The site on this bacterial CRM domain-containing protein posed a problem of mixed chemistry: hydrophobic side chains lay among glutamates and glutamines on its helices, beside a loop bearing arginine and prolines. A binder had to cover the nonpolar patches while accommodating the charges and polar groups around them.

Target sequence: MKLSGKEKRKLRAAGNRLKPEVWIGKEGISEGVAETIENSFQTKELVKIKLQENCSLDKNEAAQILAQMITAQVVQIIGNTILLYRPLPEQAEEFLRCCGFLFRTYPKIHQTGG

Starting antibody Fv: VH: QVQLVQSGAEVKKPGSSVKVSCKASGYTSIYDITHWVRQAPGQGLEWIGYIQQYSGFTEYNQKFKDKATITADESTNTAYMELSSLRSEDTAVYYCARNYALKNYWGQGTLVTVSS VL: DIQMTQSPSTLSASVGDRVTITCSASSSVIVLHWYQQKPGKAPKLLIYTRSILRSGVPARFSGSGSGTEFTLTISSLQPDDFATYYCHQSDSTPETFGQGTKVEVK

Predicted structure:
């Protein structure tokens, strides 16, 4: 099940207080970058990623790639920052049993700078 | 490390059914997705569908919608695929593959042979 | 459905050659993977999403491309690289594979 509009607004508000934790530069997304994001999701539900000015990746494509690699939902893209959400295992178990779906087949989140 | 072990080869008659299992051992996650892929002799790879292990949510290739039924048993970390109304053209090696985040693991394959 | 067409279907090469395999999609694809398969074995993921090299895969493998055109390159072919290679898109269902490219000894 998709997050409700109310849930997304709460996550975006929480995200506004976060500093970027992961930076993606001219070398783009690597397995090491993905591992860093995965490690952060072991103790957090929200992770903020910043695309540096020398990164050639389109921000919407980067978000889609990361969401699929990490099995996370894109909550927000503002400027060159991407906010990803993934519930911790205990909360995800309850969510999945209640709603029967978690993040497998995301449509493209944004077509352009959105 | 995760290992996917599939059930053994099967020889079946036309019109019968077969259920292939895919058991994961080692670290697994509630976010795991199990895909089923087939490969007919001398042919390429063909995607059948997937199941999200914990929720039971499935999507199928339309070609296999009436042929394959994918299920999961979260308590045993096992995915299943049942093929019904078997025909000779269903003869293939059937693979399960699990992915989540950086993890991509494949089972050893299960040969299903359909002959009279 | 997004059709994936690989070229060439078969490629004869010698150890040390630069090998290039292409994959064309019938519509734009973001998430495209490359797999290696040897006879009697399951496919092995080499490259995530166009160009992200999987840990443990030799650096002579690289991927590139965007939109509808993608390339797998082996900079200097080694004996272990004789295999069949598949591209695979996971942007939309049904997920689809190219028909494969067999790289064989010249």
């Amino acid at each position: 099940m998709k997050l409700s509009g109310k849930e997304k607004r709460k996550l975006r508000a929480a995200g506004n207080r976060l500093k970027p934790e992961v930076w993606i530069g001219k070398e783009g997304i690597s397995e090491g970058v993905a591992e860093t994001i995965e490690n952060s999701f072991q103790t957090k539900e929200l992770v903020k990623i910043k695309l540096q000015e020398n990164c050639s990746l389109d921000k919407n494509e980067a978000a889609q790639i990361l969401a699929q690699m990490i099995t996370a939902q894109v909550v927000q893209i503002i400027g060159n920052t991407i906010l990803l959400y993934r519930p911790l295992p205990e909360q995800a178990e309850e969510f999945l049993r209640c709603c029967g779906f978690l993040f497998r087949t995301y449509p493209k989140i944004h077509q352009t700078g959105g | 490390q995760v290992q996917l072990v599939q059930s053994g080869a099967e020889v079946k008659k036309p019109g019968s059914s077969v259920k292939v299992s895919c058991k994961a051992s080692g670290y697994t996650s509630i976010y795991d997705i199990t895909h089923w892929v087939r490969q007919a002799p001398g042919q390429g790879l063909e995607w059948i569908g997937y199941i999200q292990q914990y929720s039971g949510f499935t999507e199928y290739n339309q070609k296999f919608k009436d042929k394959a039924t994918i299920t999961a048993d979260e308590s045993t970390n096992t995915a299943y695929m049942e093929l019904s109304s078997l025909r000779s053209e269903d003869t293939a090696v059937y693979y399960c593959a699990r992915n989540y985040a950086l993890k991509n693991y494949w089972g050893q394959g299960t040969l299903v042979t359909v002959s009279s | 459905d997004i059709q994936m067409t690989q070229s060439p279907s078969t490629l004869s090469a010698s150890v040390g050659d630069r090998v290039t395999i292409t994959c064309s999609a019938s519509s734009s694809v973001i998430v495209l993977h490359w797999y290696q398969q040897k006879p009697g074995k399951a496919p092995k993921l080499l490259i995530y999403t166009r160009s992200i090299l999987r840990s443990g895969v030799p650096a002579r493998f690289s991927g590139s491309g965007s939109g509808t055109e993608f390339t797998l390159t082996i900079s200097s072919l080694q004996p272990d690289d004789f295999a069949t290679y598949y591209c695979h898109q996971s942007d939309s269902t049904p997920e689809t594979f190219g028909q494969g490219t067999k790289v064989e000894v010249k």

All structures and outcomes here were computed, and no affinity was measured. Numbering is sequential along each chain; binder residues are marked heavy or light, and all others belong to the target. Each variant was made from and compared with the baseline, the best design up to that point.

Heavy Y31D replaced a CDR-H1 tyrosine that lay against target R86 and A92 and hydrogen-bonded to the P87 backbone. Following this mutation, the Fv was predicted to bind more weakly. The aspartate only grazed T71 and R86, and the pose shifted. Its charge complemented R86, but the short side chain probably could not replace the ring's packing.

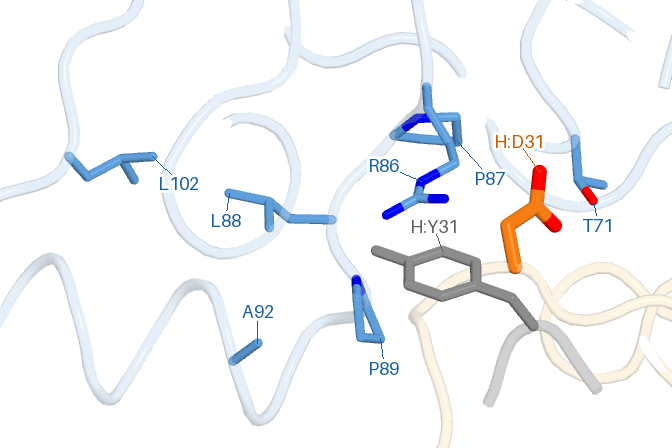
Heavy Y31D near target T71, R86 and P87, with the old side chain gray, the new one orange and target residues blue. Dashes in these pictures mark polar contacts in a single prediction; some don't hold up in repeat predictions, and the text doesn't count them.

Heavy Y31M put methionine in place of the same tyrosine beside R86, P87 and A92. With it, the binder likely ranked alongside the baseline, which was kept. Methionine contacted target A92 and L102, while heavy Y100 gained contact with T71 and a hydrogen bond to R86. These gains may have offset the lost bond to P87.

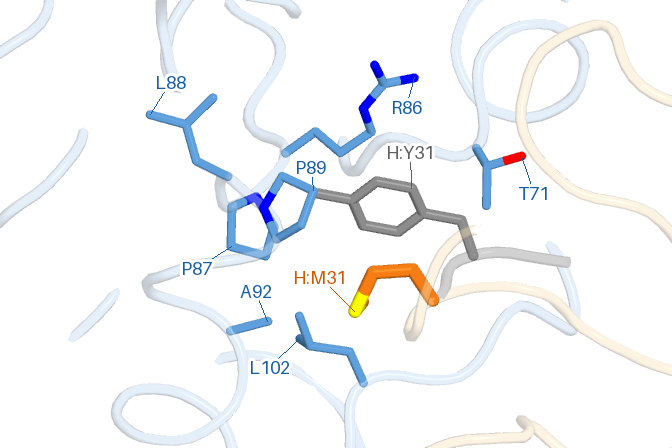
Heavy Y31M among target R86, P87, A92 and L102.

Heavy A101H + heavy L102R + light S90K altered both CDR3 loops. The alanine had formed a backbone hydrogen bond with M69, the leucine had touched E31, A34 and E35, and the serine had hydrogen-bonded to Q68. Predicted affinity worsened greatly. Heavy H101 met E38, while heavy R102 took over the M69 bond and paired with E35. Light K90 kept only a backbone bond to Q68, and light R54 lost its salt bridge to E31. The new ion pair apparently did not repay this rearrangement.

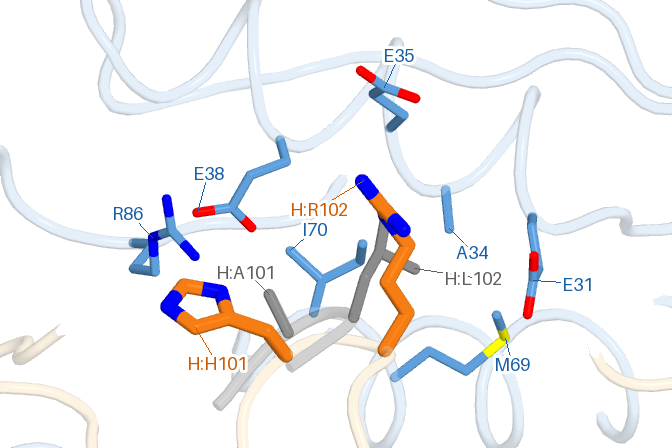
Heavy A101H + heavy L102R with target A34, E35, E38 and M69.

Heavy S55N + light I30V changed a CDR-H2 serine touching L96 and a CDR-L1 isoleucine touching E61, Q64 and I65. With both in place, modelled binding was stronger, and this variant became the baseline. Light V30 kept the same partners, whereas heavy N55 only brushed M1. The pose shifted: heavy Y54 left its packing against E93 and L96 for P87, and heavy Y31 gained a backbone hydrogen bond to T71. This reseating may explain the gain, which could not be assigned to either mutation.

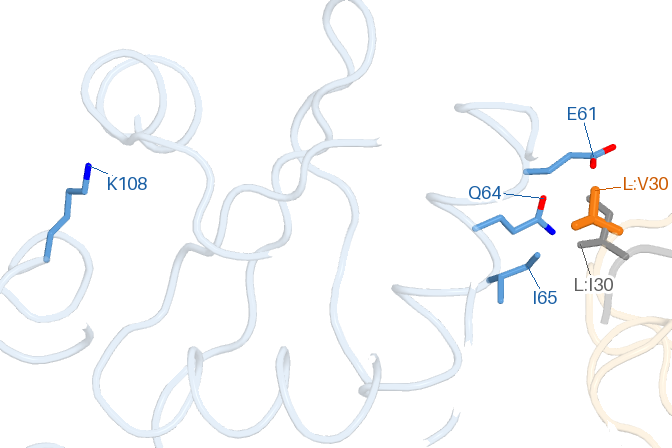
Light I30V beside target E61, Q64 and I65.

Heavy Y31K + heavy F57Y + heavy L102I replaced the tyrosine at T71, R86 and P87, a CDR-H2 phenylalanine on M1, and the leucine now on E31 and M69. The computed verdict was an impaired binder. Heavy K31 lost the tyrosine's hydrogen bonds and brought positive charge close to R86; heavy Y57 moved to G113, and heavy I102 added A34. Repulsion was a plausible contributor, though it was not isolated.

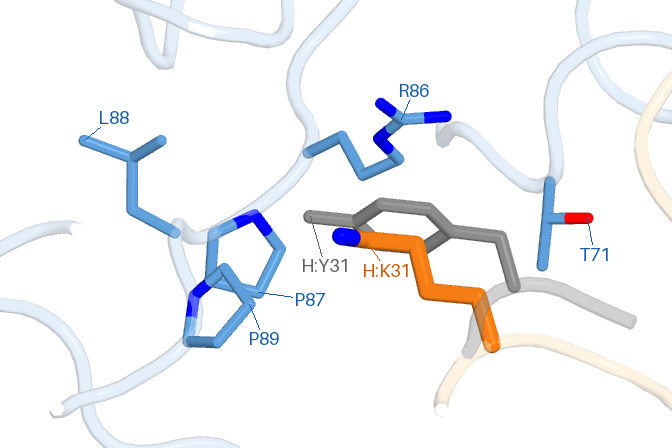
Heavy Y31K near target T71, R86 and P87.

Heavy Y100F + heavy L102G + light H33V changed a CDR-H3 tyrosine that hydrogen-bonded to E38 and R86 and touched I70, the leucine on E31 and M69, and a CDR-L1 histidine grazing Q68. The combination was predicted to hinder binding. In a shifted pose, heavy F100 only rested against E38, heavy G102 made faint contacts, and light V33 had no stable partner. Losing the hydroxyl and the leucine side chain probably outweighed a new salt bridge from heavy K103 to E35.

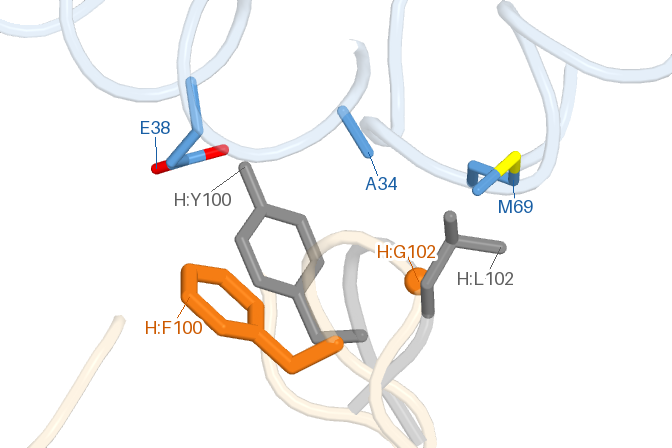
Heavy Y100F + heavy L102G near target A34, E38 and M69, with the old binder superposed on the new pose.

Heavy A101V enlarged the alanine whose backbone bonded to that of M69. Following this mutation, the Fv was expected to bind about as strongly as before, and the baseline stood. Valine preserved the bond and reached A34 and E38, but heavy Y100 lost its I70 contact and R86 hydrogen bond, suggesting an even trade between neighbours.

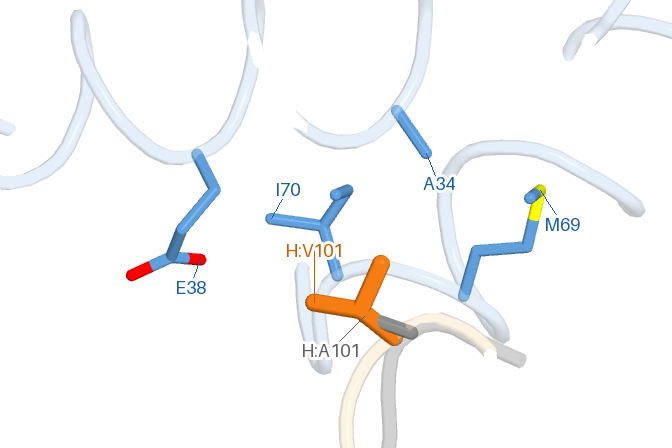
Heavy A101V with target A34, E38, M69 and I70.

Heavy Y31Q + heavy Q52F + light V31L replaced the tyrosine at T71, R86 and P87, a CDR-H2 glutamine skimming M1 and T71, and a CDR-L1 valine on Q64 and Q68. The resulting binder likely ranked below the baseline. As the pose shifted, heavy Q31 kept the P87 hydrogen bond but not the one to T71, heavy F52 met M1, and light L31 added I65. The missing T71 bond and the departure of heavy Y100 from I70 may have cost more than the added packing returned.

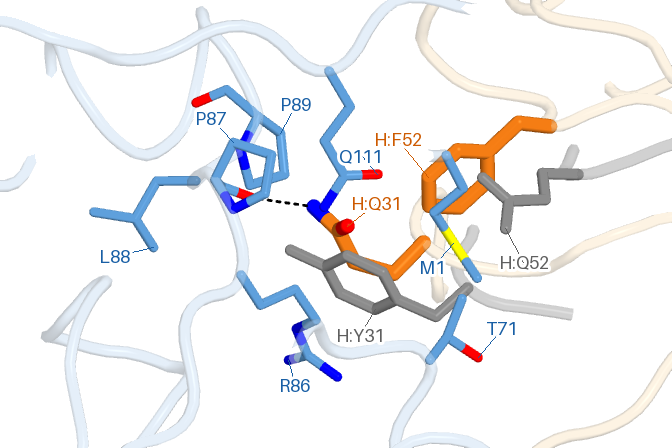
Heavy Y31Q + heavy Q52F near target M1, T71, R86 and P87.

Heavy L102R alone replaced the CDR-H3 leucine lying against E31 and M69. Computed affinity worsened. The arginine scarcely reached E35, and contacts with I29, Q64 and I70 were lost elsewhere. Despite the nearby glutamates, nonpolar packing seemed to serve this position better than positive charge.

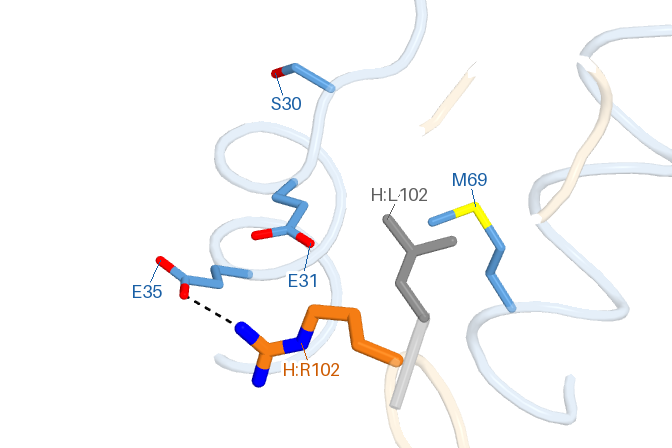
Heavy L102R beside target S30, E31, E35 and M69.

Light H33L + light R50S removed the histidine grazing Q68 and a CDR-L2 arginine salt-bridged to E61. With these mutations in place, predicted binding was weaker than for the baseline. Neither new residue made lasting contact, and light V31 lost Q64. The missing salt bridge was the likeliest cause, although the arginine was not changed alone.

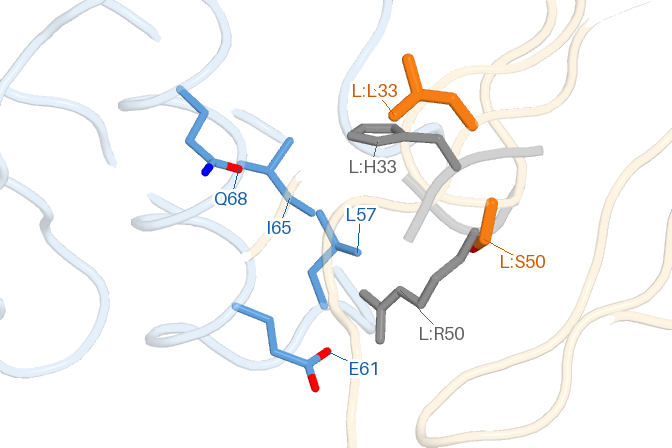
Light H33L + light R50S with target L57, E61, I65 and Q68.

Heavy Y31R exchanged the tyrosine that lay on R86 and bonded to T71 and P87. The prediction was again an impaired binder. Arginine retained the P87 bond and touched R86 and P89, but the T71 bond disappeared, as did packing by heavy I33, heavy Y54 and heavy Y100. As with lysine, placing a cation beside R86 was probably unfavorable.

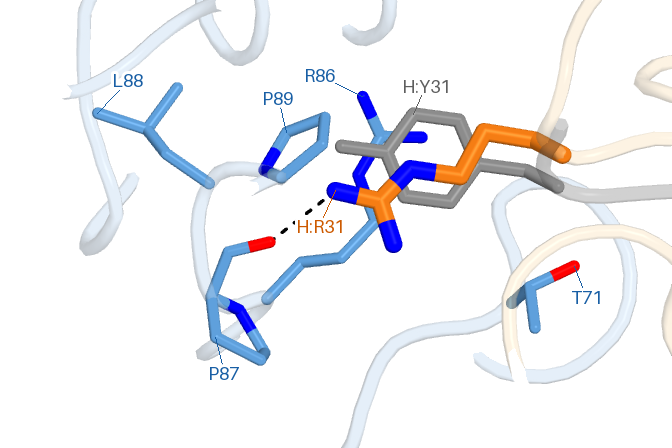
Heavy Y31R near target T71, R86, P87 and P89.

Heavy I30P replaced a CDR-H1 isoleucine resting on P89. This mutation helped modelled binding and was carried into the baseline. Proline kept the contact, and the adjacent heavy Y31 now reached P89 too. Because proline restricts backbone rotation, it may have held the binder's loop in a shape that presented the tyrosine well.

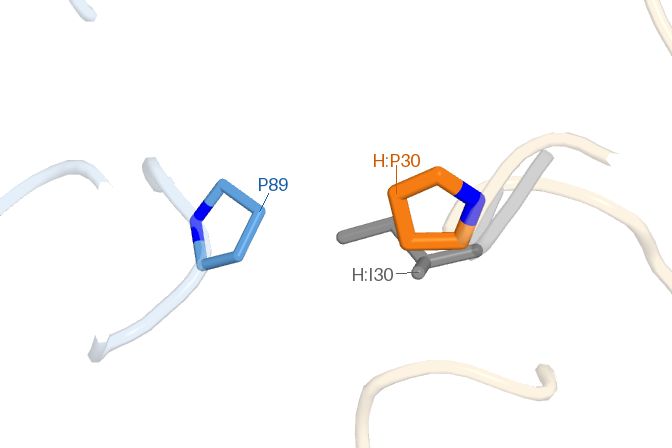
Heavy I30P against target P89.

Heavy Y100H + heavy A101V + light V31L changed the tyrosine at E38, I70 and R86, the alanine bonded to M69, and the valine on Q64 and Q68. Following these mutations, predicted binding was about as strong as before, and none was adopted at this step. Heavy H100 kept the E38 hydrogen bond and I70 contact but lost R86. Heavy V101 added E38 and light L31 added I65, so extra packing may have balanced the lost bond.

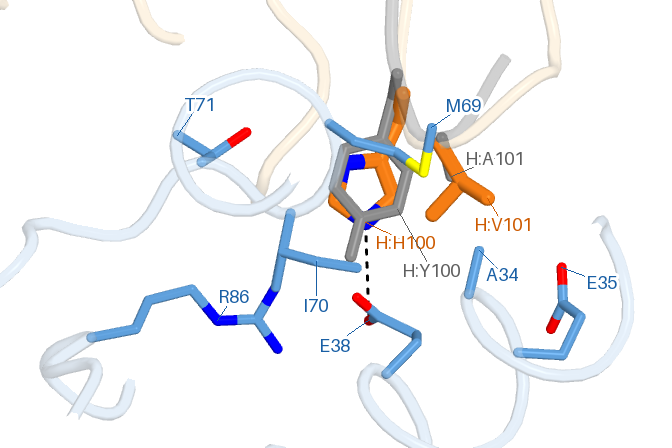
Heavy Y100H + heavy A101V with target E38, M69, I70 and R86.

Heavy I33V + light V31L + light T49Y altered a CDR-H1 isoleucine just touching T71, the valine on Q64 and Q68, and a CDR-L2 threonine on I65. This binder likely ranked above the baseline and replaced it. Light L31 added I65, while light Y49 covered I65 and M69 and hydrogen-bonded to the M69 backbone. Heavy V33 remained marginal, and heavy Q52 settled against T71. Fuller coverage of the hydrophobic helix face plausibly helped, but no single mutation could be credited.

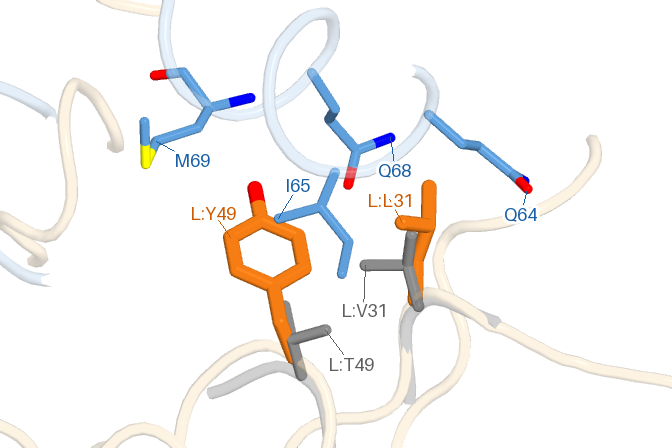
Light V31L + light T49Y along target Q64, I65, Q68 and M69.

Heavy Y100R + light V30N + light L31K replaced the tyrosine bridging E38 and R86 and the aliphatic CDR-L1 pair covering E61, Q64, I65 and Q68. Predicted affinity fell sharply. The Fv adopted a different pose, in which heavy R100 and light N30 had no persistent partners and light K31 touched only Q68. Polar and charged replacements in both regions at once probably removed the packing that had located the Fv.

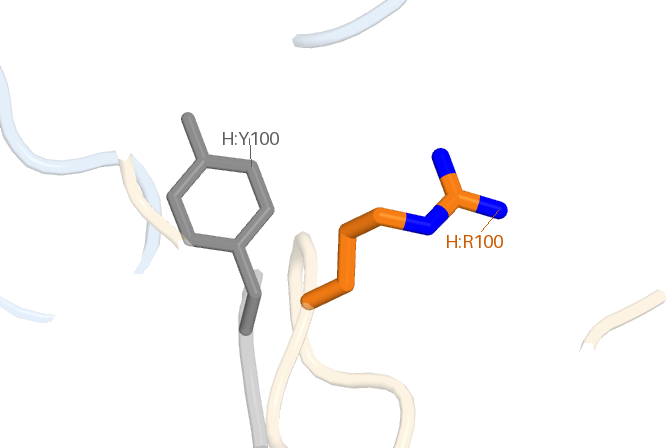
Heavy Y100R, with the old binder superposed on the new pose and no target residue near enough to draw.

Heavy L102P + light Y49W + light D91Y changed the leucine on S30, E31 and M69, the tyrosine on I65 and M69, and a CDR-L3 aspartate hydrogen-bonded to Q64. With them in place, computed binding was weaker than for the baseline. Heavy P102 lost steady contact, while light W49 and light Y91 kept their partners without the hydrogen bonds. Larger rings apparently did not make up for these losses.

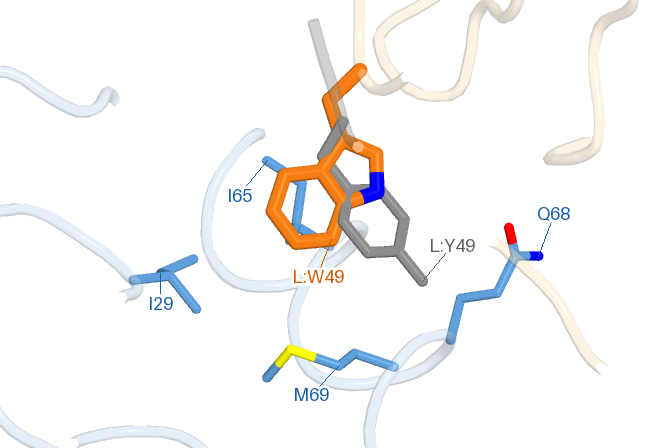
Light Y49W among target I29, I65, Q68 and M69.

Heavy F57Y + light Y49T added a hydroxyl to the phenylalanine on M1 and reverted the tyrosine on I65 and M69. The modelled verdict was a roughly equivalent binder, leaving the baseline unchanged. Heavy Y57 still touched M1, and light T49 kept only I65. The contacts did not explain why losing M69 cost so little; unless heavy Y57 compensated, light Y49 was not essential to the earlier gain.

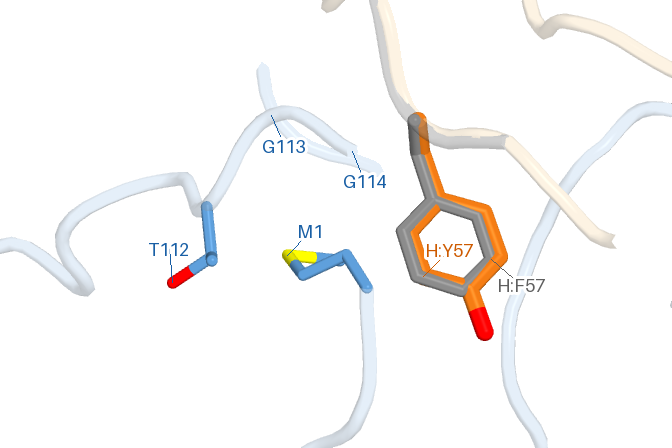
Heavy F57Y near target M1, T112, G113 and G114.

Heavy P30Y + heavy Y31M replaced the proline on P89 and the tyrosine engaging T71, R86, P87 and P89. The pair was predicted to hinder binding severely. Heavy Y30 took over the P87 hydrogen bond and touched P89 and A92, leaving heavy M31 on T71. The pose shifted, and CDR-H2 lost contacts with M1, T71 and P87. Since methionine alone had been tolerated in the starting design, the loss may have reflected the exchange of proline for a bulky ring, or a greater reliance on heavy Y31 in the later pose.

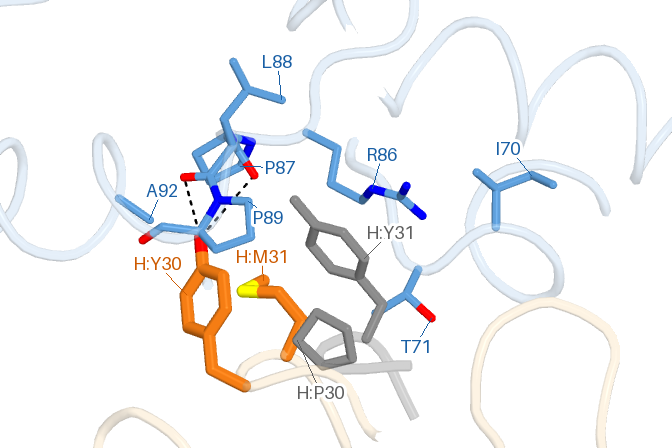
Heavy P30Y + heavy Y31M with target T71, R86, P87, P89 and A92.

The best design overall carried heavy I30P + heavy I33V + heavy S55N + light I30V + light V31L + light T49Y. Its predicted binding was far better than that of the starting Fv, and its interface was modelled with confidence.

Final sequence: VH: QVQLVQSGAEVKKPGSSVKVSCKASGYTSPYDVTHWVRQAPGQGLEWIGYIQQYNGFTEYNQKFKDKATITADESTNTAYMELSSLRSEDTAVYYCARNYALKNYWGQGTLVTVSS VL: DIQMTQSPSTLSASVGDRVTITCSASSSVVLLHWYQQKPGKAPKLLIYYRSILRSGVPARFSGSGSGTEFTLTISSLQPDDFATYYCHQSDSTPETFGQGTKVEVK

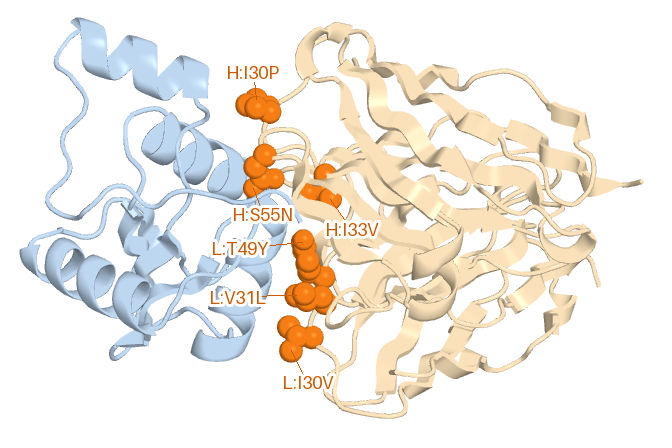
The whole final complex, with the target pale blue, the binder pale orange and side chains that differ from the start shown as orange spheres.

At the target loop from R86 to P89, the predictions favored proline at heavy 30 followed by tyrosine at heavy 31, which combined packing with hydrogen bonds to T71 and P87. In CDR-H3, they favored a hydrogen-bonding ring at heavy 100 facing E38, alanine or valine at heavy 101 with its backbone bonded to M69, and leucine at heavy 102. Along the helix from E61 to M69, they favored aliphatic residues at light 30 and 31, flanked by light R50 paired with E61 and by light S90 and light D91 bonded to the glutamines. Light 49 accommodated tyrosine or threonine. Many of these preferences rested on combined mutations.

The predictions argued against a charge of either sign at heavy 31, arginine at heavy 102, and combinations that stripped the CDR-L1 packing, the E61 salt bridge or the hydrogen bonds of heavy Y100. Overall, they favored close-fitting nonpolar and aromatic contacts with the surrounding polar bonds left intact, over new charges placed near the target's charged residues.